# Reading a nanobody interface on OPG204

The starting design is a 126-residue nanobody (VHH) that rests its CDR2 and CDR3 loops against soluble interferon alpha/beta receptor OPG204 from Acanthomorphata, or possibly one domain of it. All structures and binding outcomes here are computed predictions, and none has been measured.

Target: MCSSVSQDDSPKIFGPRYVRIKAHPGEQLFLHCEAFANPKDVTLIYWLVNGSFPEDLLCSDRIVESEESTLDNGAVLQRSLMLKNVTSEDFKSNFTCVVTNAAGMTQKNILLVARGKKRKHFTSRQ

Starting design: DVQLVESGGGLVQAGGSLRVSCAASGRTPDIIGMGWFRQAPGKEREFVAAIILIVNSAYYADSVKGRFTISRDSAKNTVYLQMNSLKPEDTAVYYCAASTSPTAIVLNRADSYDYWGQGTQVTVSS

This is the structural model for those sequences.
């Protein structure tokens, strides 16, 4: 009896998948993404800003994606995004690390938050 | 467990040069970035420079750009801060810091760094 490919073969990103990072305009922010790389399979890792590649953004020298690299003798694939100077627009953006292989796709989503904006009163009463 | 030990501090004349070092020991494979902060008497600790080890990229506070260089010795777990054209305003205790965060480092915020050295005094005389 043939079994189907399970979700256990899907890409695994290290750490939380939905992250809020406290930051202030003018700061230098390094975002990092690590995933398990299966040597028998092609695994891709890349960053998106609001669904667009960083190099496609207007005036985008400020947001730079690293080259892909490996750790642990190729077992861990990594890619990073550098924000040279956090802007007010960044607080409206979703920074997404995407990891794909033959079995599927997973994402890490990062949002920037300003100090003191954590609670909305109408949602906390439900 | 990461232990950080600074060395190389001392007294130097204005306009002179000094190199401080930070040796990391313990479970160093988890270190993503390292930085230098400084604190003068009566002032808040301020960011000086950082190096993101996994992409070998260096970042500097505006006040030290062009005068200070952060680097690493890949054969040793050691990070250096070369300080040239020193001014009396550079007088401070210099602290080495390290981050093991798998997701983000705000380079100029002290709370992005998990491990700290005990500091080394740098005194620049007129």
């Amino acid at each position: 009896m043939c079994s189907s490919v399970s979700q256990d073969d899907s890409p695994k990103i290290f750490g939380p998948r939905y992250v809020r990072i406290k930051a202030h305009p003018g700061e230098q922010l390094f975002l990092h993404c690590e995933a398990f790389a299966n040597p028998k399979d092609v695994t891709l890792i890349y960053w998106l800003v609001n669904g667009s590649f960083p190099e496609d953004l207007l005036c985008s020298d400020r947001i730079v994606e690293s080259e892909e690299s490996t750790l642990d003798n190729g077992a861990v694939l990594q890619r990073s995004l550098m924000l040279k100077n956090v802007t007010s627009e960044d607080f409206k953006s979703n920074f997404t690390c995407v990891v794909t292989n033959a079995a599927g796709m997973t994402q890490k989503n990062i949002l920037l938050v300003a100090r003191g904006k954590k609670r909305k009163h109408f949602t906390s009463r439900q | 467990d990461v232990q950080l030990v600074e060395s190389g501090g001392g007294l130097v004349q204005a306009g002179g040069s000094l190199r401080v070092s930070c040796a990391a020991s313990g479970r160093t494979p988890d270190i993503i970035g390292m930085g230098w902060f400084r604190q003068a008497p009566g002032k808040e600790r301020e960011f000086v420079a950082a190096i993101i080890l996994i992409v070998n990229s260096a970042y500097y506070a505006d006040s030290v750009k062009g005068r200070f260089t952060i680097s690493r010795d890949s054969a040793k777990n050691t990070v250096y801060l070369q300080m040239n054209s020193l001014k009396p305003e550079d007088t401070a205790v210099y602290y080495c810091a390290a981050s093991t965060s798998p997701t983000a480092i705000v380079l100029n915020r002290a709370d992005s760094y998990d491990y700290w050295g005990q500091g080394t005094q740098v005194t620049v005389s007129s």

Residues are numbered sequentially along each chain, without an antibody numbering scheme. CDR3 lies alongside a target strand, with the binder's T103, I105 and L107 making backbone hydrogen bonds to the target's H32, F30 and Q28. In CDR2, I52, I54 and V55 gather around the target's F30, while Y59 touches its M82.

Every mutation is in the binder. Each step is made on, and compared with, the best design so far, called the reference.

## The middle of CDR3

Q: The binder's A104 touches only the target's I21. What does A104Y do?

A: It is predicted to be very helpful, and the variant becomes the reference. The tyrosine lies against the target's V19, I21 and L29, probably covering a hydrophobic patch that alanine is too small to fill. Farther along the loop, R109 gives up a hydrogen bond to the target's H24 and meets its R115.

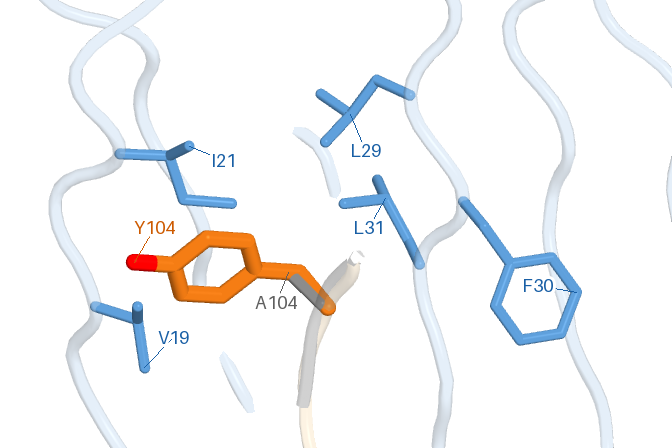
A104Y beside the target's V19, I21 and L29, with the old side chain in gray, the new one in orange and target residues in blue. Only one of the repeated predictions is pictured each time, with dashes for its possible hydrogen bonds; only those that persist from model to model count as bonds in the text.

Q: Besides its backbone bond to the target's H32, T103 touches the target's V19 and I110 and hydrogen-bonds to its K108. How does T103Y fare?

A: This step is predicted to be harmful and is dropped. The backbone bond survives, but the ring rests on the target's G15 and P16 and the threonine's other contacts disappear. The new packing apparently does not repay that loss.

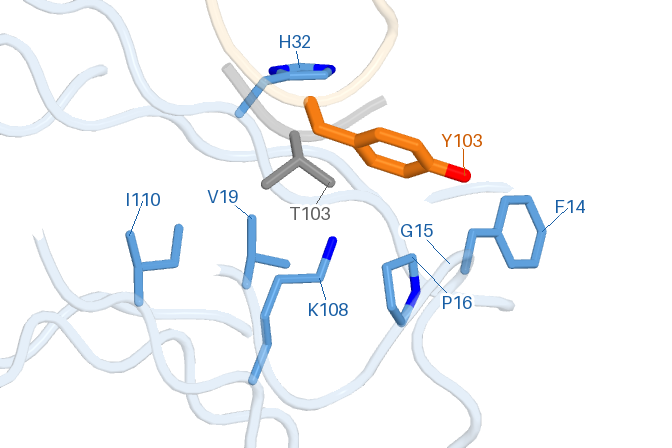
T103Y among the target's G15, P16, V19, H32, K108 and I110.

Q: In the reference, I105 meets the target's F30 through both a backbone hydrogen bond and side-chain packing. What follows from I105L?

A: The swap is predicted to be harmless, with no advantage, so the reference stands. Leucine keeps the backbone bond but loses the packing, while the binder's V55 picks up contact with the same ring. The backbone bond may matter more here than side-chain shape.

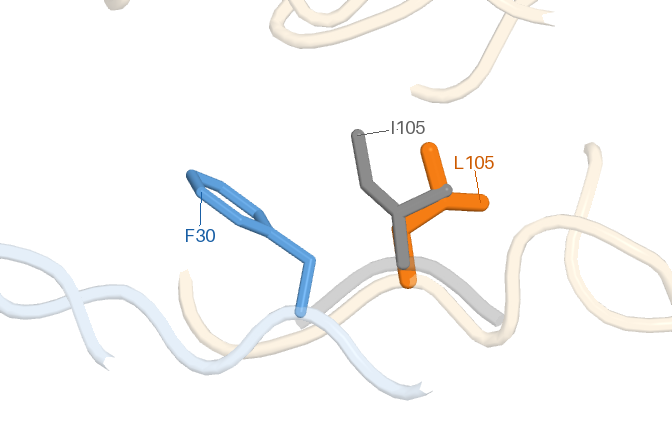
I105L next to the target's F30.

Q: I105V shortens that same side chain on the target's F30 by one carbon. What is the effect?

A: Again the prediction is a harmless change, and I105 stays. Valine behaves like leucine, holding the backbone bond as V55 takes up packing on the ring. This position seems to accept several aliphatic shapes.

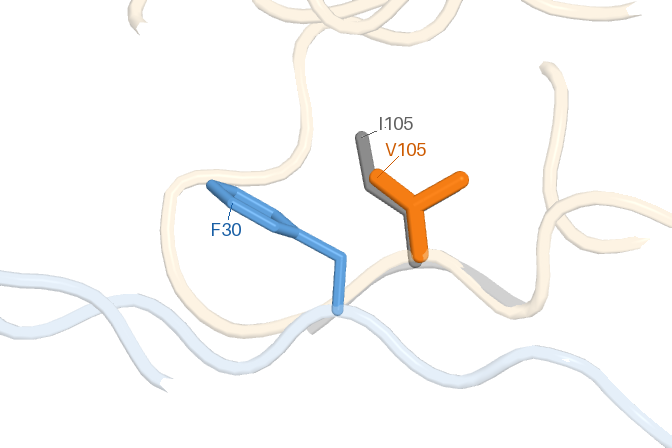
I105V next to the target's F30.

## The aromatic contacts and their neighbors

Q: In the reference, Y59 touches the target's Q28, P102 only grazes its G15, H32, C33 and K108, and Y104 covers its V19, I21 and L29. What comes of Y59F+P102V+Y104G?

A: Together they are predicted to be very harmful, and none is kept. The binder shifts its pose: V102 meets the target's F122 and T123, the G104 backbone bonds to its R119, and F59 touches its Q28 and M82. Stripping the ring from the hydrophobic patch is a plausible cause, as is loosening the loop by removing a proline and adding a glycine. This step cannot separate them.

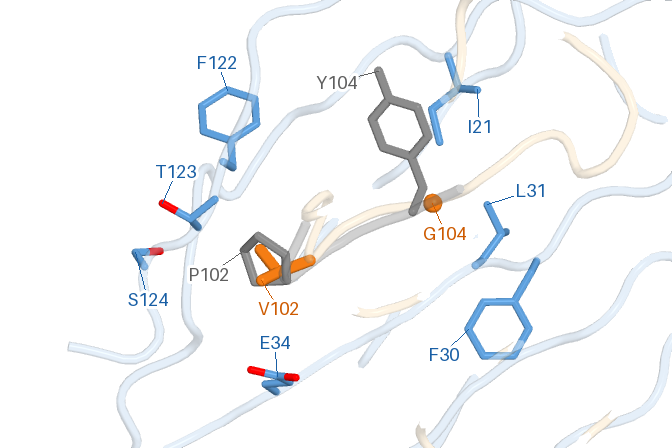
P102V+Y104G with the target's I21, F30, L31, F122 and T123.

Q: Y104F removes only the hydroxyl from the ring that lies on the target's V19, I21 and L29. How much does that matter?

A: The loss is predicted to be very harmful, so tyrosine stays. The variant cannot be placed on the target with confidence. The contacts do not explain this, since Y104 shows no hydrogen bond to the target. The hydroxyl might help organize the loop or suit a partly exposed spot, but hydrophobic bulk alone appears insufficient.

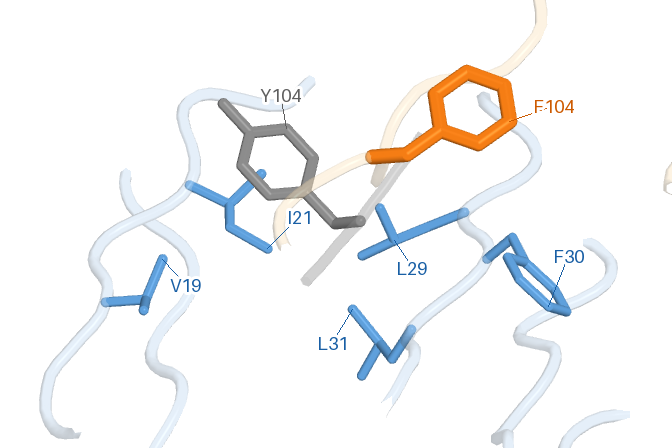
Y104F laid onto the reference pose, near the target's V19, I21 and L29.

Q: Y59F removes a hydroxyl too, from the CDR2 ring touching the target's Q28. How does it do alone?

A: This one is predicted to be harmless, and the reference is unchanged. Phenylalanine touches the target's Q28 and M82, suggesting that the ring does the work here. The result also points to the CDR3 mutations as the likelier trouble in Y59F+P102V+Y104G.

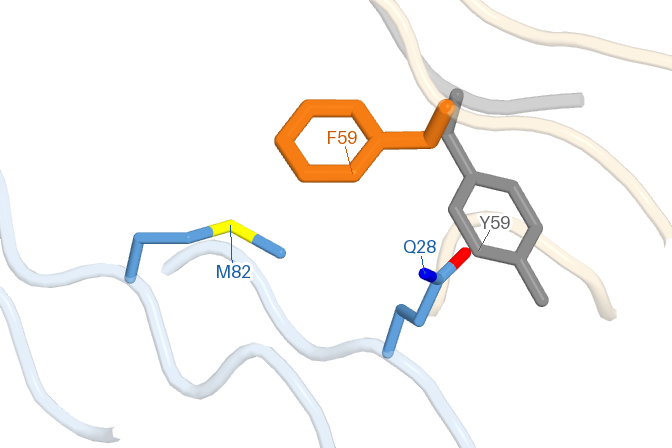
Y59F beside the target's Q28 and M82.

Q: I54 lies on the target's F30 and H32, Y104 on its V19, I21 and L29, and I105 on its F30. What about the three conservative swaps I54V+Y104F+I105L?

A: The set is predicted to be very harmful and is discarded. No reliable pose emerges. Y104F does the same by itself whereas I105L is tolerated, so Y104F is probably enough to account for it. The effect of I54V remains unknown.

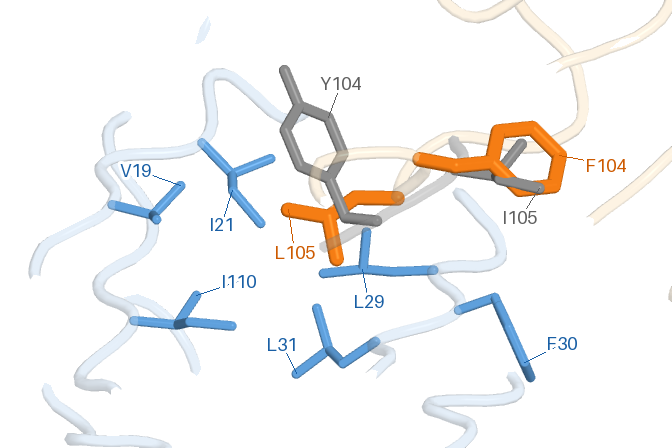
Y104F+I105L laid onto the reference pose, with the target's V19, I21, L29 and F30.

## CDR2 at position 54

Q: I54 spans the target's F30 and H32. What happens with its isomer, in I54L?

A: A harmful effect is predicted, and isoleucine is retained. Leucine still reaches the target's H32 but no longer its F30. Moving the branch one carbon outward seems to spoil a fit against both rings.

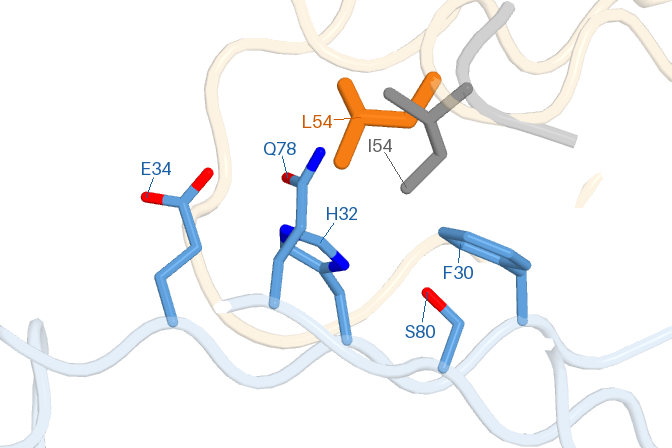
I54L near the target's F30 and H32.

Q: I54E puts a charged side chain where isoleucine meets the target's F30 and H32. How does that compare?

A: It too is predicted to be harmful and is set aside. Glutamate hydrogen-bonds to the target's H32 and S80 and touches its Q78, but leaves F30. Both single substitutions lose that ring, which suggests the nonpolar contact is worth more than the new polar bonds. Partly shielding a charge from water may add to the cost.

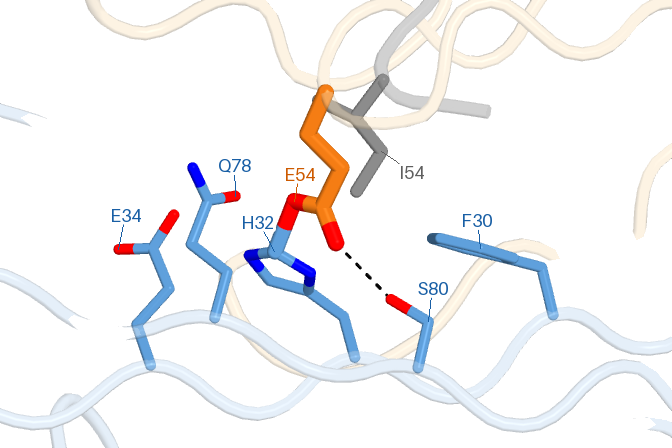
I54E among the target's F30, H32, Q78 and S80.

## CDR3 from position 107 onward

Q: In the reference, L107 touches the target's Q28 and pairs with its backbone. What does L107I bring?

A: The mutation is predicted to be helpful, making A104Y+L107I the reference. Isoleucine keeps both interactions and adds the target's F30 and M82. The binder's V55 also meets F30, and its N108 bonds to the Q28 backbone. Leucine reaches the same three residues in the starting design, so packing is an incomplete explanation. Isoleucine's beta-branched side chain tends to favor an extended backbone and may steady this end of the strand pairing.

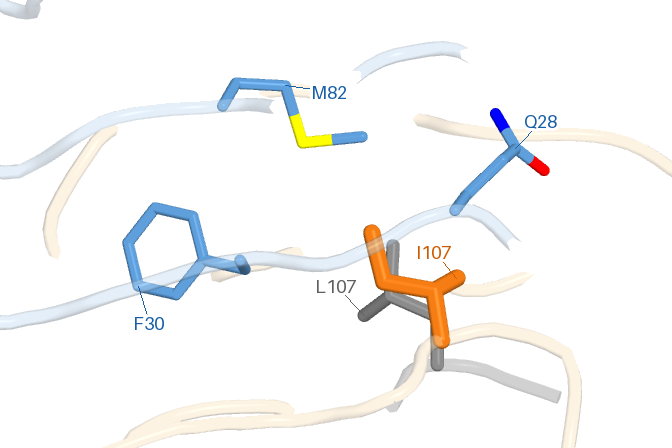
L107I against the target's Q28, F30 and M82.

Q: R109 forms a salt bridge with the target's E27 and bonds to its K22 backbone, but sits near its positive R115. What is the balance for R109S?

A: The exchange is predicted to be harmless, and arginine remains in the reference. Serine gives up those interactions and hydrogen-bonds to the target's R115. The lost attraction may be offset by the new bond and by relief from repulsion.

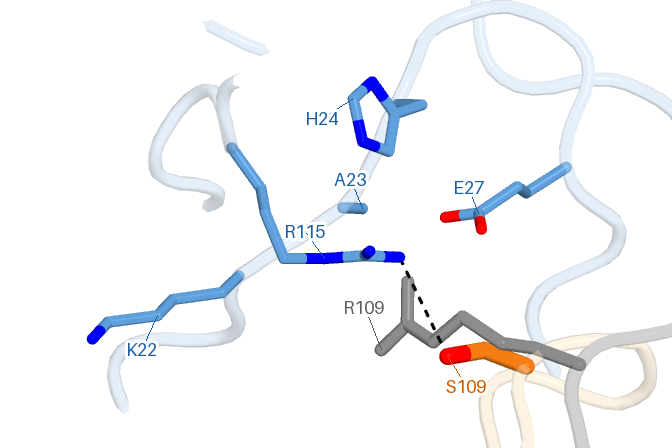
R109S near the target's K22, E27 and R115.

Q: S112 has no consistent contact with the target. What does S112D do?

A: The prediction is that it is harmful, so it is not carried forward. Aspartate makes no steady contact either, and the only addition is Y104 touching the target's L31. The contacts leave the outcome unexplained, though a second negative charge beside the binder's D111 could disturb the loop.

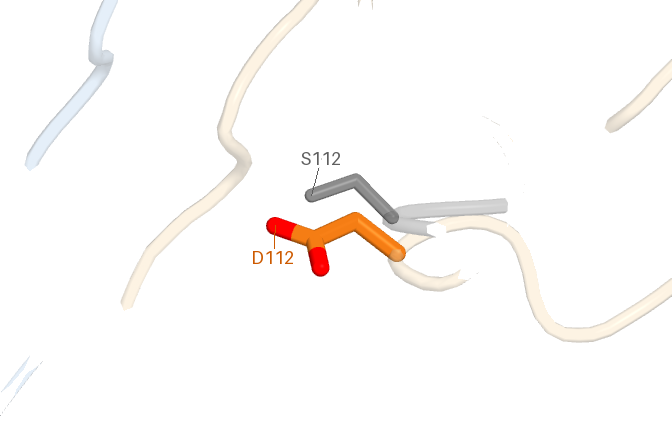
S112D, with no target residue close enough to be drawn.

Q: D111 forms a salt bridge with the target's R115. How does D111Y turn out?

A: Tyrosine here is predicted to be harmful, and aspartate stays. Y111 hydrogen-bonds to the target's E27 and K22 backbone, while the binder's R109 loses its own bond to K22. The step probably sacrifices a useful charge pair and partly just takes over a neighbor's job.

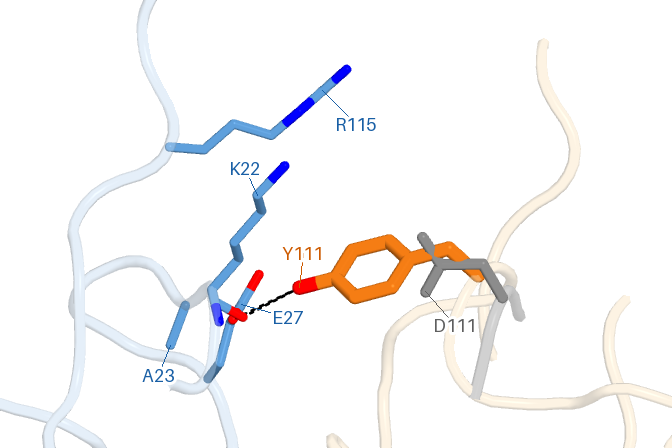
D111Y with the target's K22, E27 and R115.

## Around the paired strands

Q: With I107 in the reference, T103 touches the target's V19 and keeps its backbone bond to H32. What does T103Y do in this setting?

A: Now it is predicted to be harmless, though it offers no gain and is not adopted. The ring again rests on the target's G15 and P16 with the backbone bond intact. In this reference threonine already lacks its contacts with the target's K108 and I110, so there is presumably less to lose.

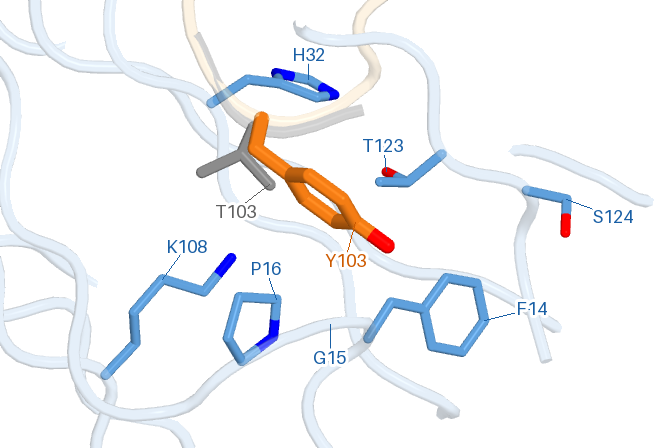
T103Y near the target's G15, P16, H32 and K108.

Q: Y59 now touches the target's M82, T103 touches its V19 and pairs with H32, and I105 makes only its backbone bond to F30. What results from Y59W+T103Y+I105L?

A: The combination is predicted to be helpful, and all three enter the reference. W59 spreads over the target's Q28, M82 and K84, Y103 covers its G15 and P16, and L105 lies against its F30, as does I32 from the binder's CDR1. Y104 trades the target's L29 for L31, and I107 loses M82. Broader packing is a likely reason. It is tempting to credit tryptophan, since neither partner helps when tried alone, but Y59W is never isolated and the three may cooperate.

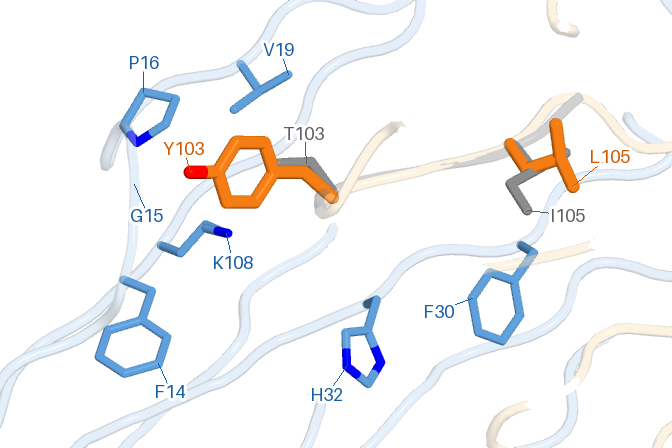
T103Y+I105L with the target's G15, P16, V19, F30 and H32.

Q: I107 touches the target's Q28 and F30 and pairs with the Q28 backbone. What does I107L, restoring the original residue, do here?

A: The reversal is predicted to be very harmful, and isoleucine is kept. Leucine preserves those interactions and even adds the target's M82, while L105 loses its packing on F30. These small changes do not explain so large an effect. Both comparisons at 107 favor isoleucine, consistent with a role in shaping the backbone.

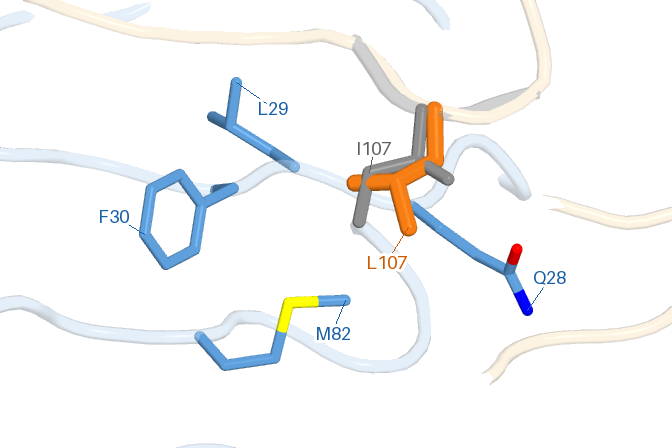
I107L beside the target's Q28, F30 and M82.

## What the target asks of a binder

The best design carries Y59W+T103Y+A104Y+I105L+L107I. It has a confidently modelled interface and is predicted to bind far better than the starting design.

Final design: DVQLVESGGGLVQAGGSLRVSCAASGRTPDIIGMGWFRQAPGKEREFVAAIILIVNSAWYADSVKGRFTISRDSAKNTVYLQMNSLKPEDTAVYYCAASTSPYYLVINRADSYDYWGQGTQVTVSS

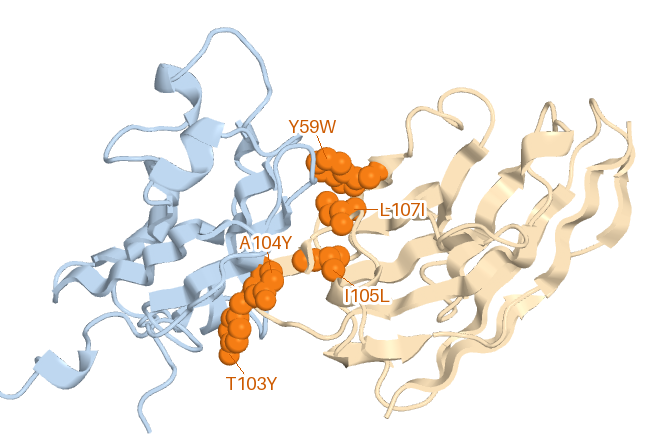
The whole final complex, with the target in pale blue, the binder in pale orange and side chains that differ from the start as orange spheres.

The predictions favor a CDR3 whose positions 103, 105 and 107 pair with the backbone of the target's H32, F30 and Q28. Two side chains on that stretch matter most: tyrosine at 104, on the hydrophobic patch around the target's I21, and isoleucine at 107. Position 105 accepts isoleucine, leucine or valine, while tyrosine at 103 depends on its setting.

Around the target's F30, they favor nonpolar packing, notably from isoleucine at 54. Aromatic residues suit 59, near the target's Q28 and M82, with tryptophan supported only in combination. At the charged edge, aspartate at 111 pairs with the target's R115, and 109 can be arginine or serine.

The changes they disfavor are phenylalanine at 104, glycine there together with valine at 102, leucine at 107, leucine or glutamate at 54, tyrosine at 111 and aspartate at 112.